Side-chain replacements in a minibinder against a PIN domain protein

The target is a PIN domain-containing protein from Actinomycetes, and the sequence used may be just one domain of it. The site takes in its N-terminal residues M1 to I8, the stretch from F36 to Q45, a helix bearing K75, A78, I79 and Q82, the loop from G86 to D94, and the region from F137 to G144.

Target sequence: MTVNKPPILFIDTSILTNLLNVPGKNQDRAEVNEDFKLYRQQGAQFILPITAVIETGNHIAHLPDGKMRREIAEKFRAILQQVVDGKTPWLLHDFDWDKDFLKLFLAGASSGSSYVELAVQQVGAGDLCILTEKDIFARKDIPGEVEVWTLDHGLDART

Starting binder, 65 residues: QDIFEYEPNEEGLKNNLAYVKQEYYAKYGSSATPESLRAYVREIRKYLFAGYTDEIIEEALRLIQ

The two are predicted to dock like this:
């Protein structure tokens, strides 16, 4: 009998906006929804990194249509409530914003390049924060494959 | 909001318990016992088994023993 290493996936902003069907940021929704279902069949657990929460919240708040803005904000609230309540498939990553986080961030996390070199290469600080958070989580040595789920090649190339 | 609601996934539960058992015994060898495995699963419960009740997890553990 074949068993699979369960994925533990940090969801970046591009995935989250598709899952929430955010207007203008939902062109890959069918693919993302299908992949979400497949990941759940593999036993996946999902983490919403702080930068994805902030960026998605900003996208929602800037929607021009008030009815749509309310509708999507309510969807996002419900997901965040599930994270708070410890409901599958959502994991809460309770990490500290502290010296260890910043030292790892400045070293470029597991990317192989320092923060300065990454910035020179136009890698955003949000992407590096996700990678840093993932690397901190990976220290827990939970039996699963800790990865970033993204549509962007830049972040995907560093995970 | 059906996409984001929790739905128990029996296939994923079985996979995750089987994988955890496999890795635990590989790591600890002869010092691993069914009781120490159960304690470990409870320790990591919130990471791979969130949303499943203790009863469901214990029953699934019994079945893969």
């Amino acid at each position: 009998m074949t068993v699979n290493k369960p994925p533990i996936l940090f969801i970046d902003t591009s995935i989250l906006t598709n899952l929430l069907n955010v207007p203008g940021k939902n062109q890959d929704r069918a693919e993302v929804n299908e992949d979400f279902k497949l990941y759940r069949q593999q036993g996946a657990q999902f983490i919403l990194p702080i930068t994805a929460v902030i960026e998605t919240g900003n996208h929602i708040a800037h929607l021009p249509d008030g009815k749509m803005r309310r509708e999507i904000a309510e969807k996002f609230r419900a997901i965040l409530q599930q994270v708070v309540d410890g409901k599958t498939p959502w994991l809460l990553h309770d990490f500290d914003w502290d010296k260890d986080f910043l030292k790892l961030f400045l070293a470029g996390a597991s990317s192989g390049s320092s923060y300065v070199e990454l910035a020179v290469q136009q890698v955003g600080a949000g992407d590096l924060c996700i990678l840093t958070e993932k690397d901190i989580f990976a220290r827990k040595d939970i039996p699963g494959e800790v990865e970033v789920w993204t549509l962007d090649h830049g972040l995907d190339a560093r995970t | 909001q059906d996409i984001f609601e929790y739905e128990p996934n029996e296939e994923g539960l079985k996979n995750n318990l089987a994988y955890v058992k496999q890795e635990y015994y590989a790591k600890y060898g002869s010092s691993a016992t069914p009781e120490s495995l159960r304690a470990y699963v409870r320790e990591i419960r919130k990471y791979l088994f969130a949303g499943y009740t203790d009863e469901i997890i214990e029953e699934a553990l019994r079945l893969i023993q």

All structures and binding effects described here are predicted by computation, and none has been measured. Each candidate carries one replacement and is compared with the template, the best design so far, which is initially the starting binder.

E5→L is predicted to leave binding about the same. The binder's loop glutamate only grazes target R40 and Q82, while leucine packs against Q82. That added contact brings no clear benefit, and E5 stays.

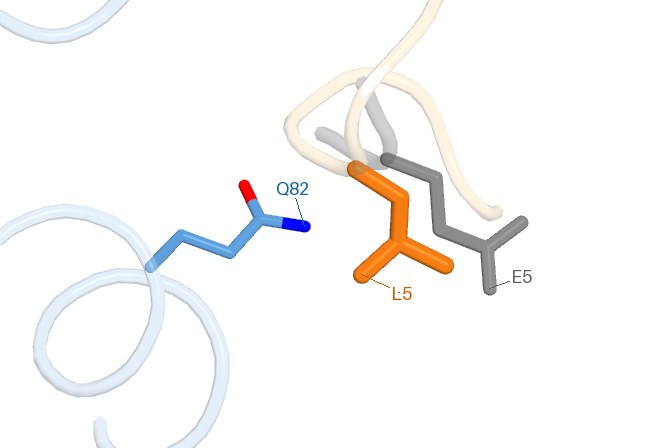
E5→L beside target Q82, with the old side chain in gray, the new one in orange and target residues in blue. Dashes in these pictures mark polar contacts in a single prediction; only those that persist from model to model count as bonds in the text.

With A18→G, predicted binding is essentially unchanged. Alanine in the binder's first helix rests on target V3, which glycine hardly reaches. The methyl contact seems to matter little, and the template keeps A18.

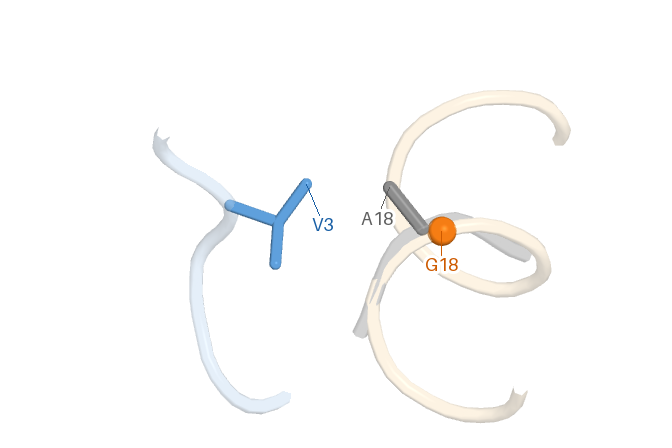
A18→G beside target V3.

L48→I is predicted to weaken binding. The binder's loop leucine lies against a nonpolar patch of target P6, I8, I142 and P143. Isoleucine holds the rest but loses P143, perhaps because branching nearer the backbone changes its reach. The replacement is dropped.

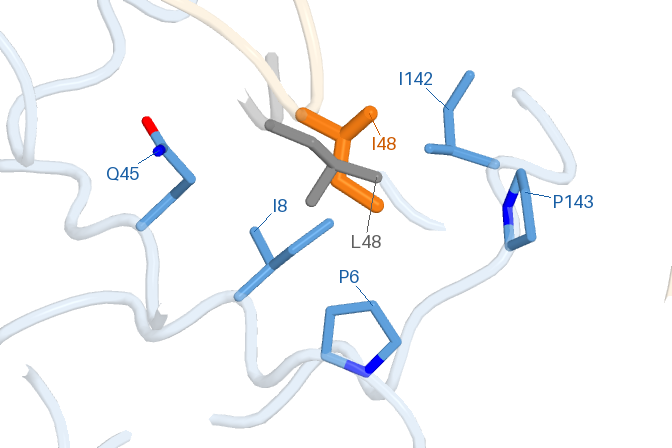
L48→I with target P6, I8, Q45, I142 and P143.

L48→Q is predicted to strengthen binding. Glutamine trades leucine's packing for a hydrogen bond to the backbone of target P143. Its flexible side chain may suit the edge of the patch, where a backbone carbonyl is available. This candidate becomes the template.

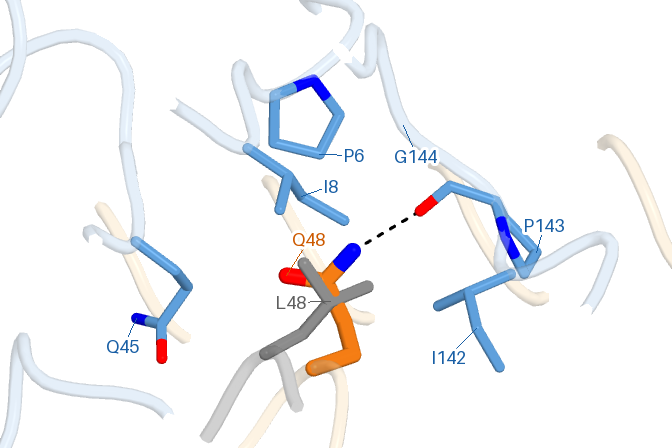
L48→Q with target P6, I8, Q45, I142, P143 and G144.

For N9→R, the prediction is much weaker binding. The binder's loop asparagine lightly brushes target R40 and Q41, and with arginine the model finds no reliable bound arrangement. A long positive side chain near target R40 could be unfavorable, but there are no dependable contacts to confirm this. N9 stays.

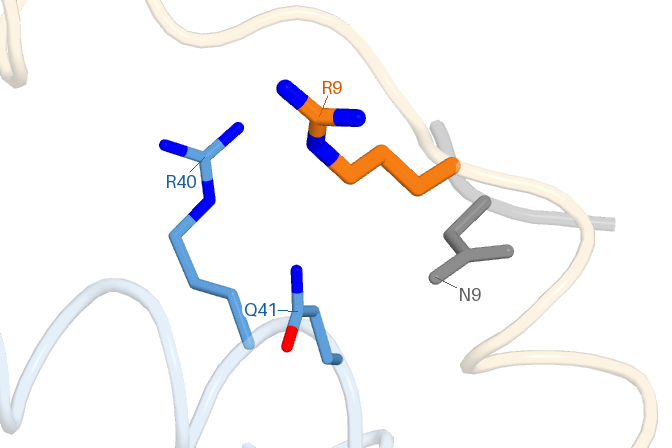
N9→R near target R40 and Q41.

F4→L makes no appreciable difference to predicted binding. In the current template, binder F4 lies against target K75, A78 and I79. Leucine keeps A78 and I79, and its backbone hydrogen-bonds to target Q82. An aromatic ring appears unnecessary on this helical surface, though the template retains F4.

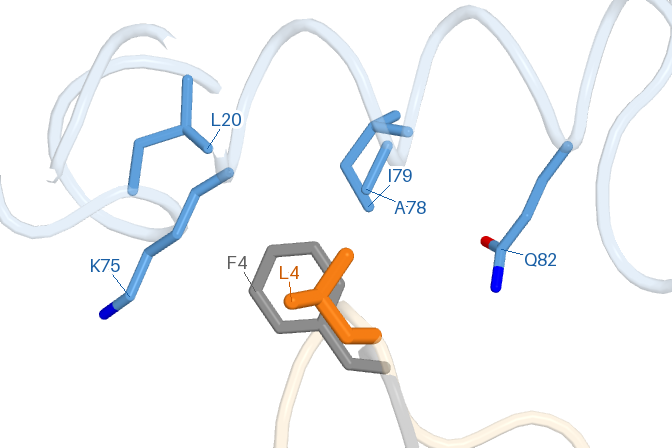
F4→L with target L20, K75, A78, I79 and Q82.

Y52→F is likewise expected to have little effect on binding. The binder's tyrosine packs against target T88, and phenylalanine, lacking the hydroxyl, barely meets it. The contact looks peripheral, and the replacement is not kept.

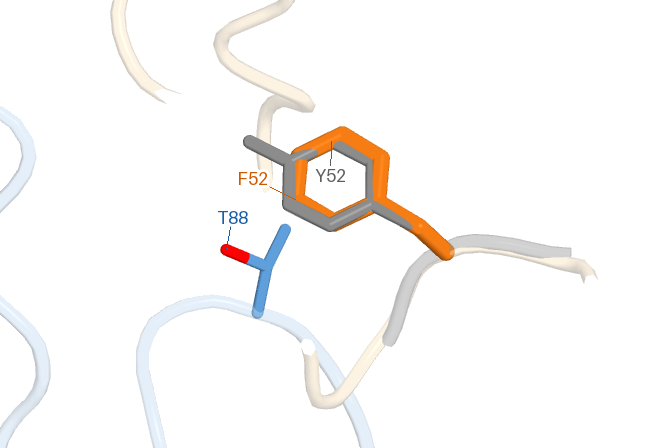
Y52→F beside target T88.

A50→T is predicted to strengthen binding. Alanine in this binder loop only skims target Q45 and the loop around T88. Threonine packs against Q45, hydrogen-bonds to it through both backbone and side chain, and also bonds to the backbone of T88. A small side chain with a hydroxyl and a methyl plausibly suits this polar gap between a target strand and loop. Although binder K46 loses a salt bridge with target D94, the candidate becomes the template.

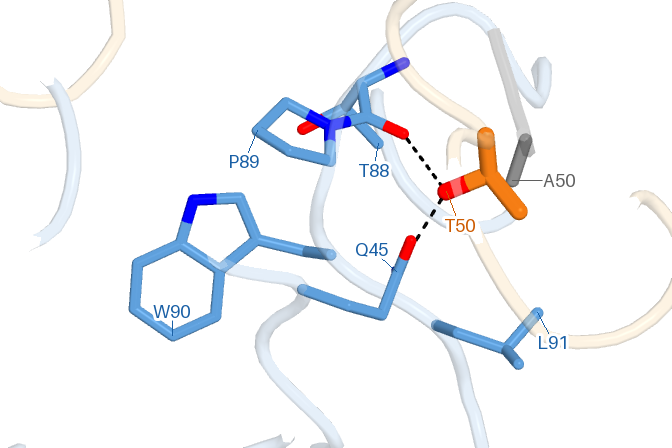
A50→T with target Q45, T88, P89, W90 and L91.

Binding is predicted to hold roughly steady with E10→I. Neither side chain makes a lasting target contact from this position in the binder's first helix, which likely explains the indifference. E10 remains.

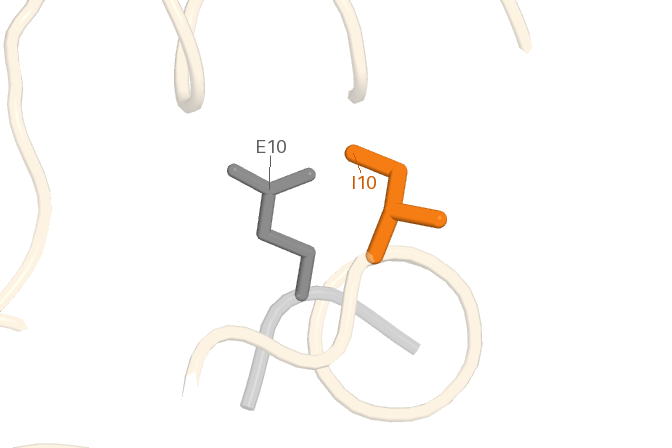
E10→I, with no target residue close enough to be drawn.

K46→Y is predicted to weaken binding sharply. Lysine in the binder's second helix scarcely contacts target L91, whereas tyrosine packs against it and hydrogen-bonds to the backbone of target L92. Elsewhere, contacts shift, with binder N9, N16 and Y19 letting go of target Q41, Q42 and N4 respectively. The local gains do not explain the result, and the candidate is set aside.

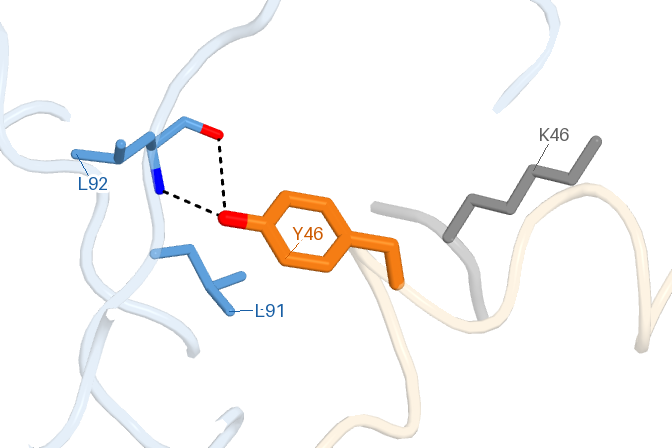
K46→Y with target L91 and L92.

Q48→L, a return to the original residue, is predicted to strengthen binding. Glutamine here packs against target I8 and I142 and bonds to the P143 backbone. Leucine gives up that bond but covers target P6, I8, Q45, I142 and P143, while binder N15 and N16 gain hydrogen bonds to the backbone of target N4. The only sequence difference from the earlier comparison is binder T50, which may seat the loop in a way that favors leucine. This candidate, carrying L48 and T50, becomes the template.

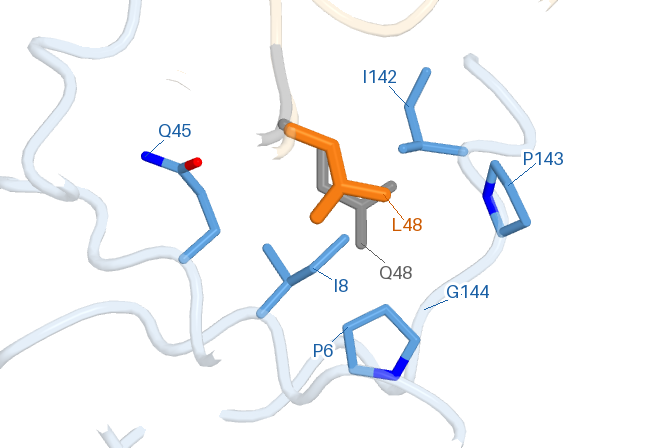
Q48→L with target P6, I8, Q45, I142, P143 and G144.

Weaker binding is predicted for T50→N. Asparagine keeps the binder's backbone bond to target Q45 and bonds to the backbones of target T88 and W90, but loses threonine's side-chain bond and packing with Q45. Polarity alone seems insufficient without that fit against Q45, so T50 stays.

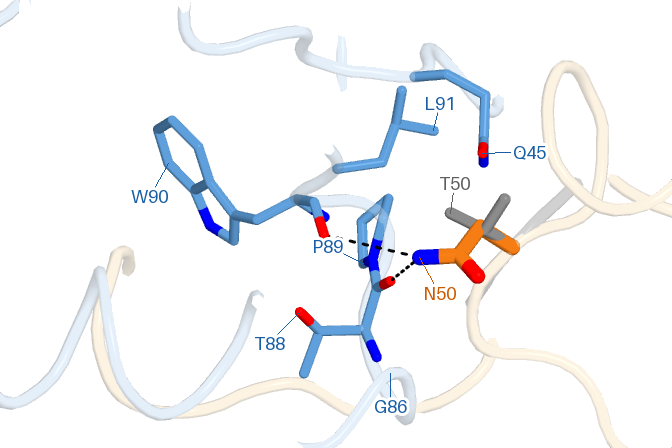
T50→N with target Q45, G86, T88, P89, W90 and L91.

G12→I is predicted to strengthen binding. Glycine in the binder's first helix has no stable contact with the target, while isoleucine packs against target Q41. It probably fills vacant space along the glutamine's methylene groups, and replacing glycine may also steady the helix. Binder F4 and Y6 gain packing too, against target K75 and A78 and against T88 respectively. I12 joins T50 in the template.

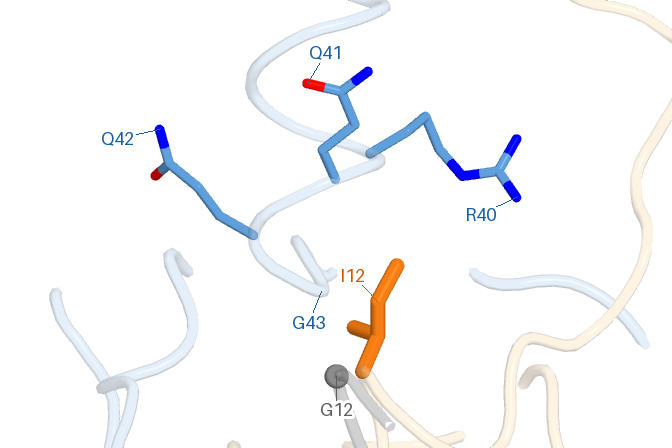
G12→I with target R40, Q41, Q42 and G43.

K46→L is expected to weaken binding greatly. Like lysine, leucine hardly meets target L91, yet binder F49 and T50 lose their backbone bonds to target Q45. Both tyrosine and leucine remove a positive charge near target D94, which might matter, but lysine has no steady salt bridge in this template and its direct contacts leave the cause open. K46 is retained.

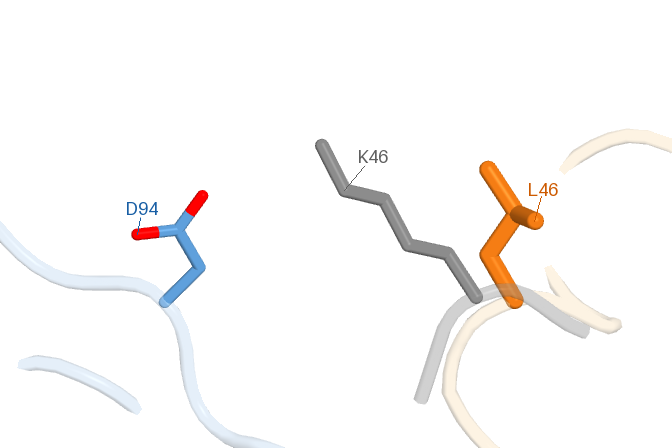
K46→L near target D94.

T50→I is predicted to weaken binding by a wide margin. Isoleucine is branched like threonine and packs against target Q45 and L91, but the hydrogen bonds to Q45 and the T88 backbone disappear. Taken with alanine and asparagine, this suggests that the position needs hydrogen bonding and a compact fit together. The template keeps T50.

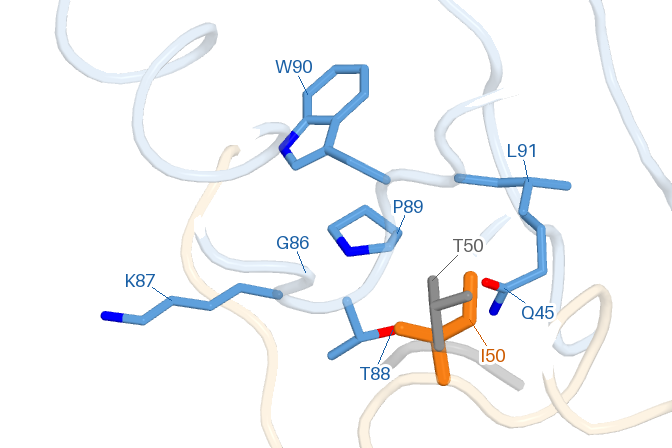
T50→I with target Q45, G86, K87, T88, P89, W90 and L91.

With Y47→Q, binding is predicted to weaken substantially. Tyrosine in the binder's second helix packs against target F137, K140 and I142 and hydrogen-bonds to target D94. Glutamine packs against and bonds to K140 alone. The ring apparently supplies broad nonpolar cover, with a hydroxyl placed for the aspartate, that a slimmer amide cannot match. Y47 stays.

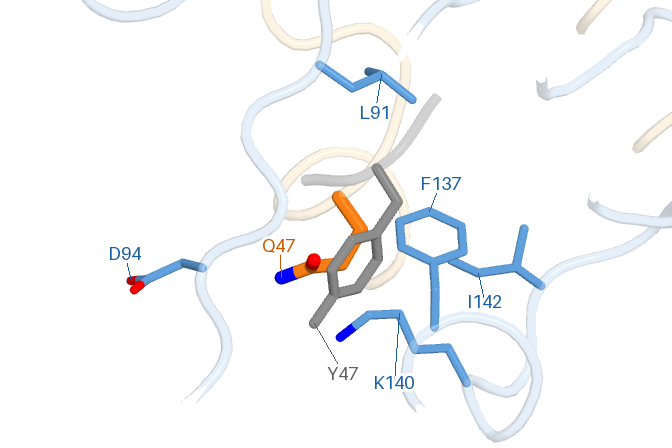
Y47→Q with target L91, D94, F137, K140 and I142.

The best design overall is the starting binder with G12→I + A50→T. It is predicted to bind much more strongly than the start, and its interface is modelled with confidence.

Final binder: QDIFEYEPNEEILKNNLAYVKQEYYAKYGSSATPESLRAYVREIRKYLFTGYTDEIIEEALRLIQ

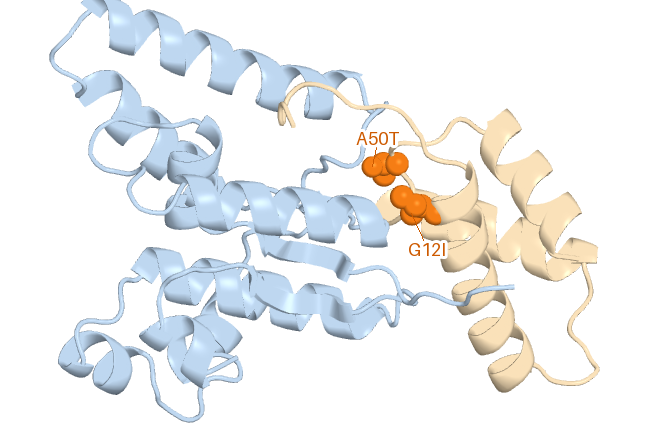
The whole final complex, with the target in pale blue, the binder in pale orange and the side chains that differ from the start as orange spheres.

The predictions favor a binder that combines nonpolar cover with well-placed hydrogen bonds around positions 47 to 51. Binder position 47 suits tyrosine, spanning target F137, K140 and I142 and reaching D94. Position 50 suits threonine, linking target Q45 to the T88 backbone, flanked by backbone bonds from binder F49 and G51. With T50 present, position 48 favors leucine against target P6, I8 and I142, although glutamine is preferred alongside A50.

At binder position 12, the predictions favor isoleucine over glycine against target Q41, and position 4 accepts phenylalanine or leucine against target A78 and I79. The modelled interface also relies on contacts never varied here: binder I3 on target L19, F36 and I79, binder N15, N16 and Y19 along the target's N-terminus, and binder V20, Y40 and I44 around target P143. The replacements tried at binder positions 5, 10, 18 and 52 make little difference.

The predictions argue against arginine at binder position 9, tyrosine or leucine in place of K46, glutamine at 47, isoleucine at 48, and asparagine or isoleucine at 50. Even a residue with little direct contact, such as binder N9 or K46, can be costly to replace.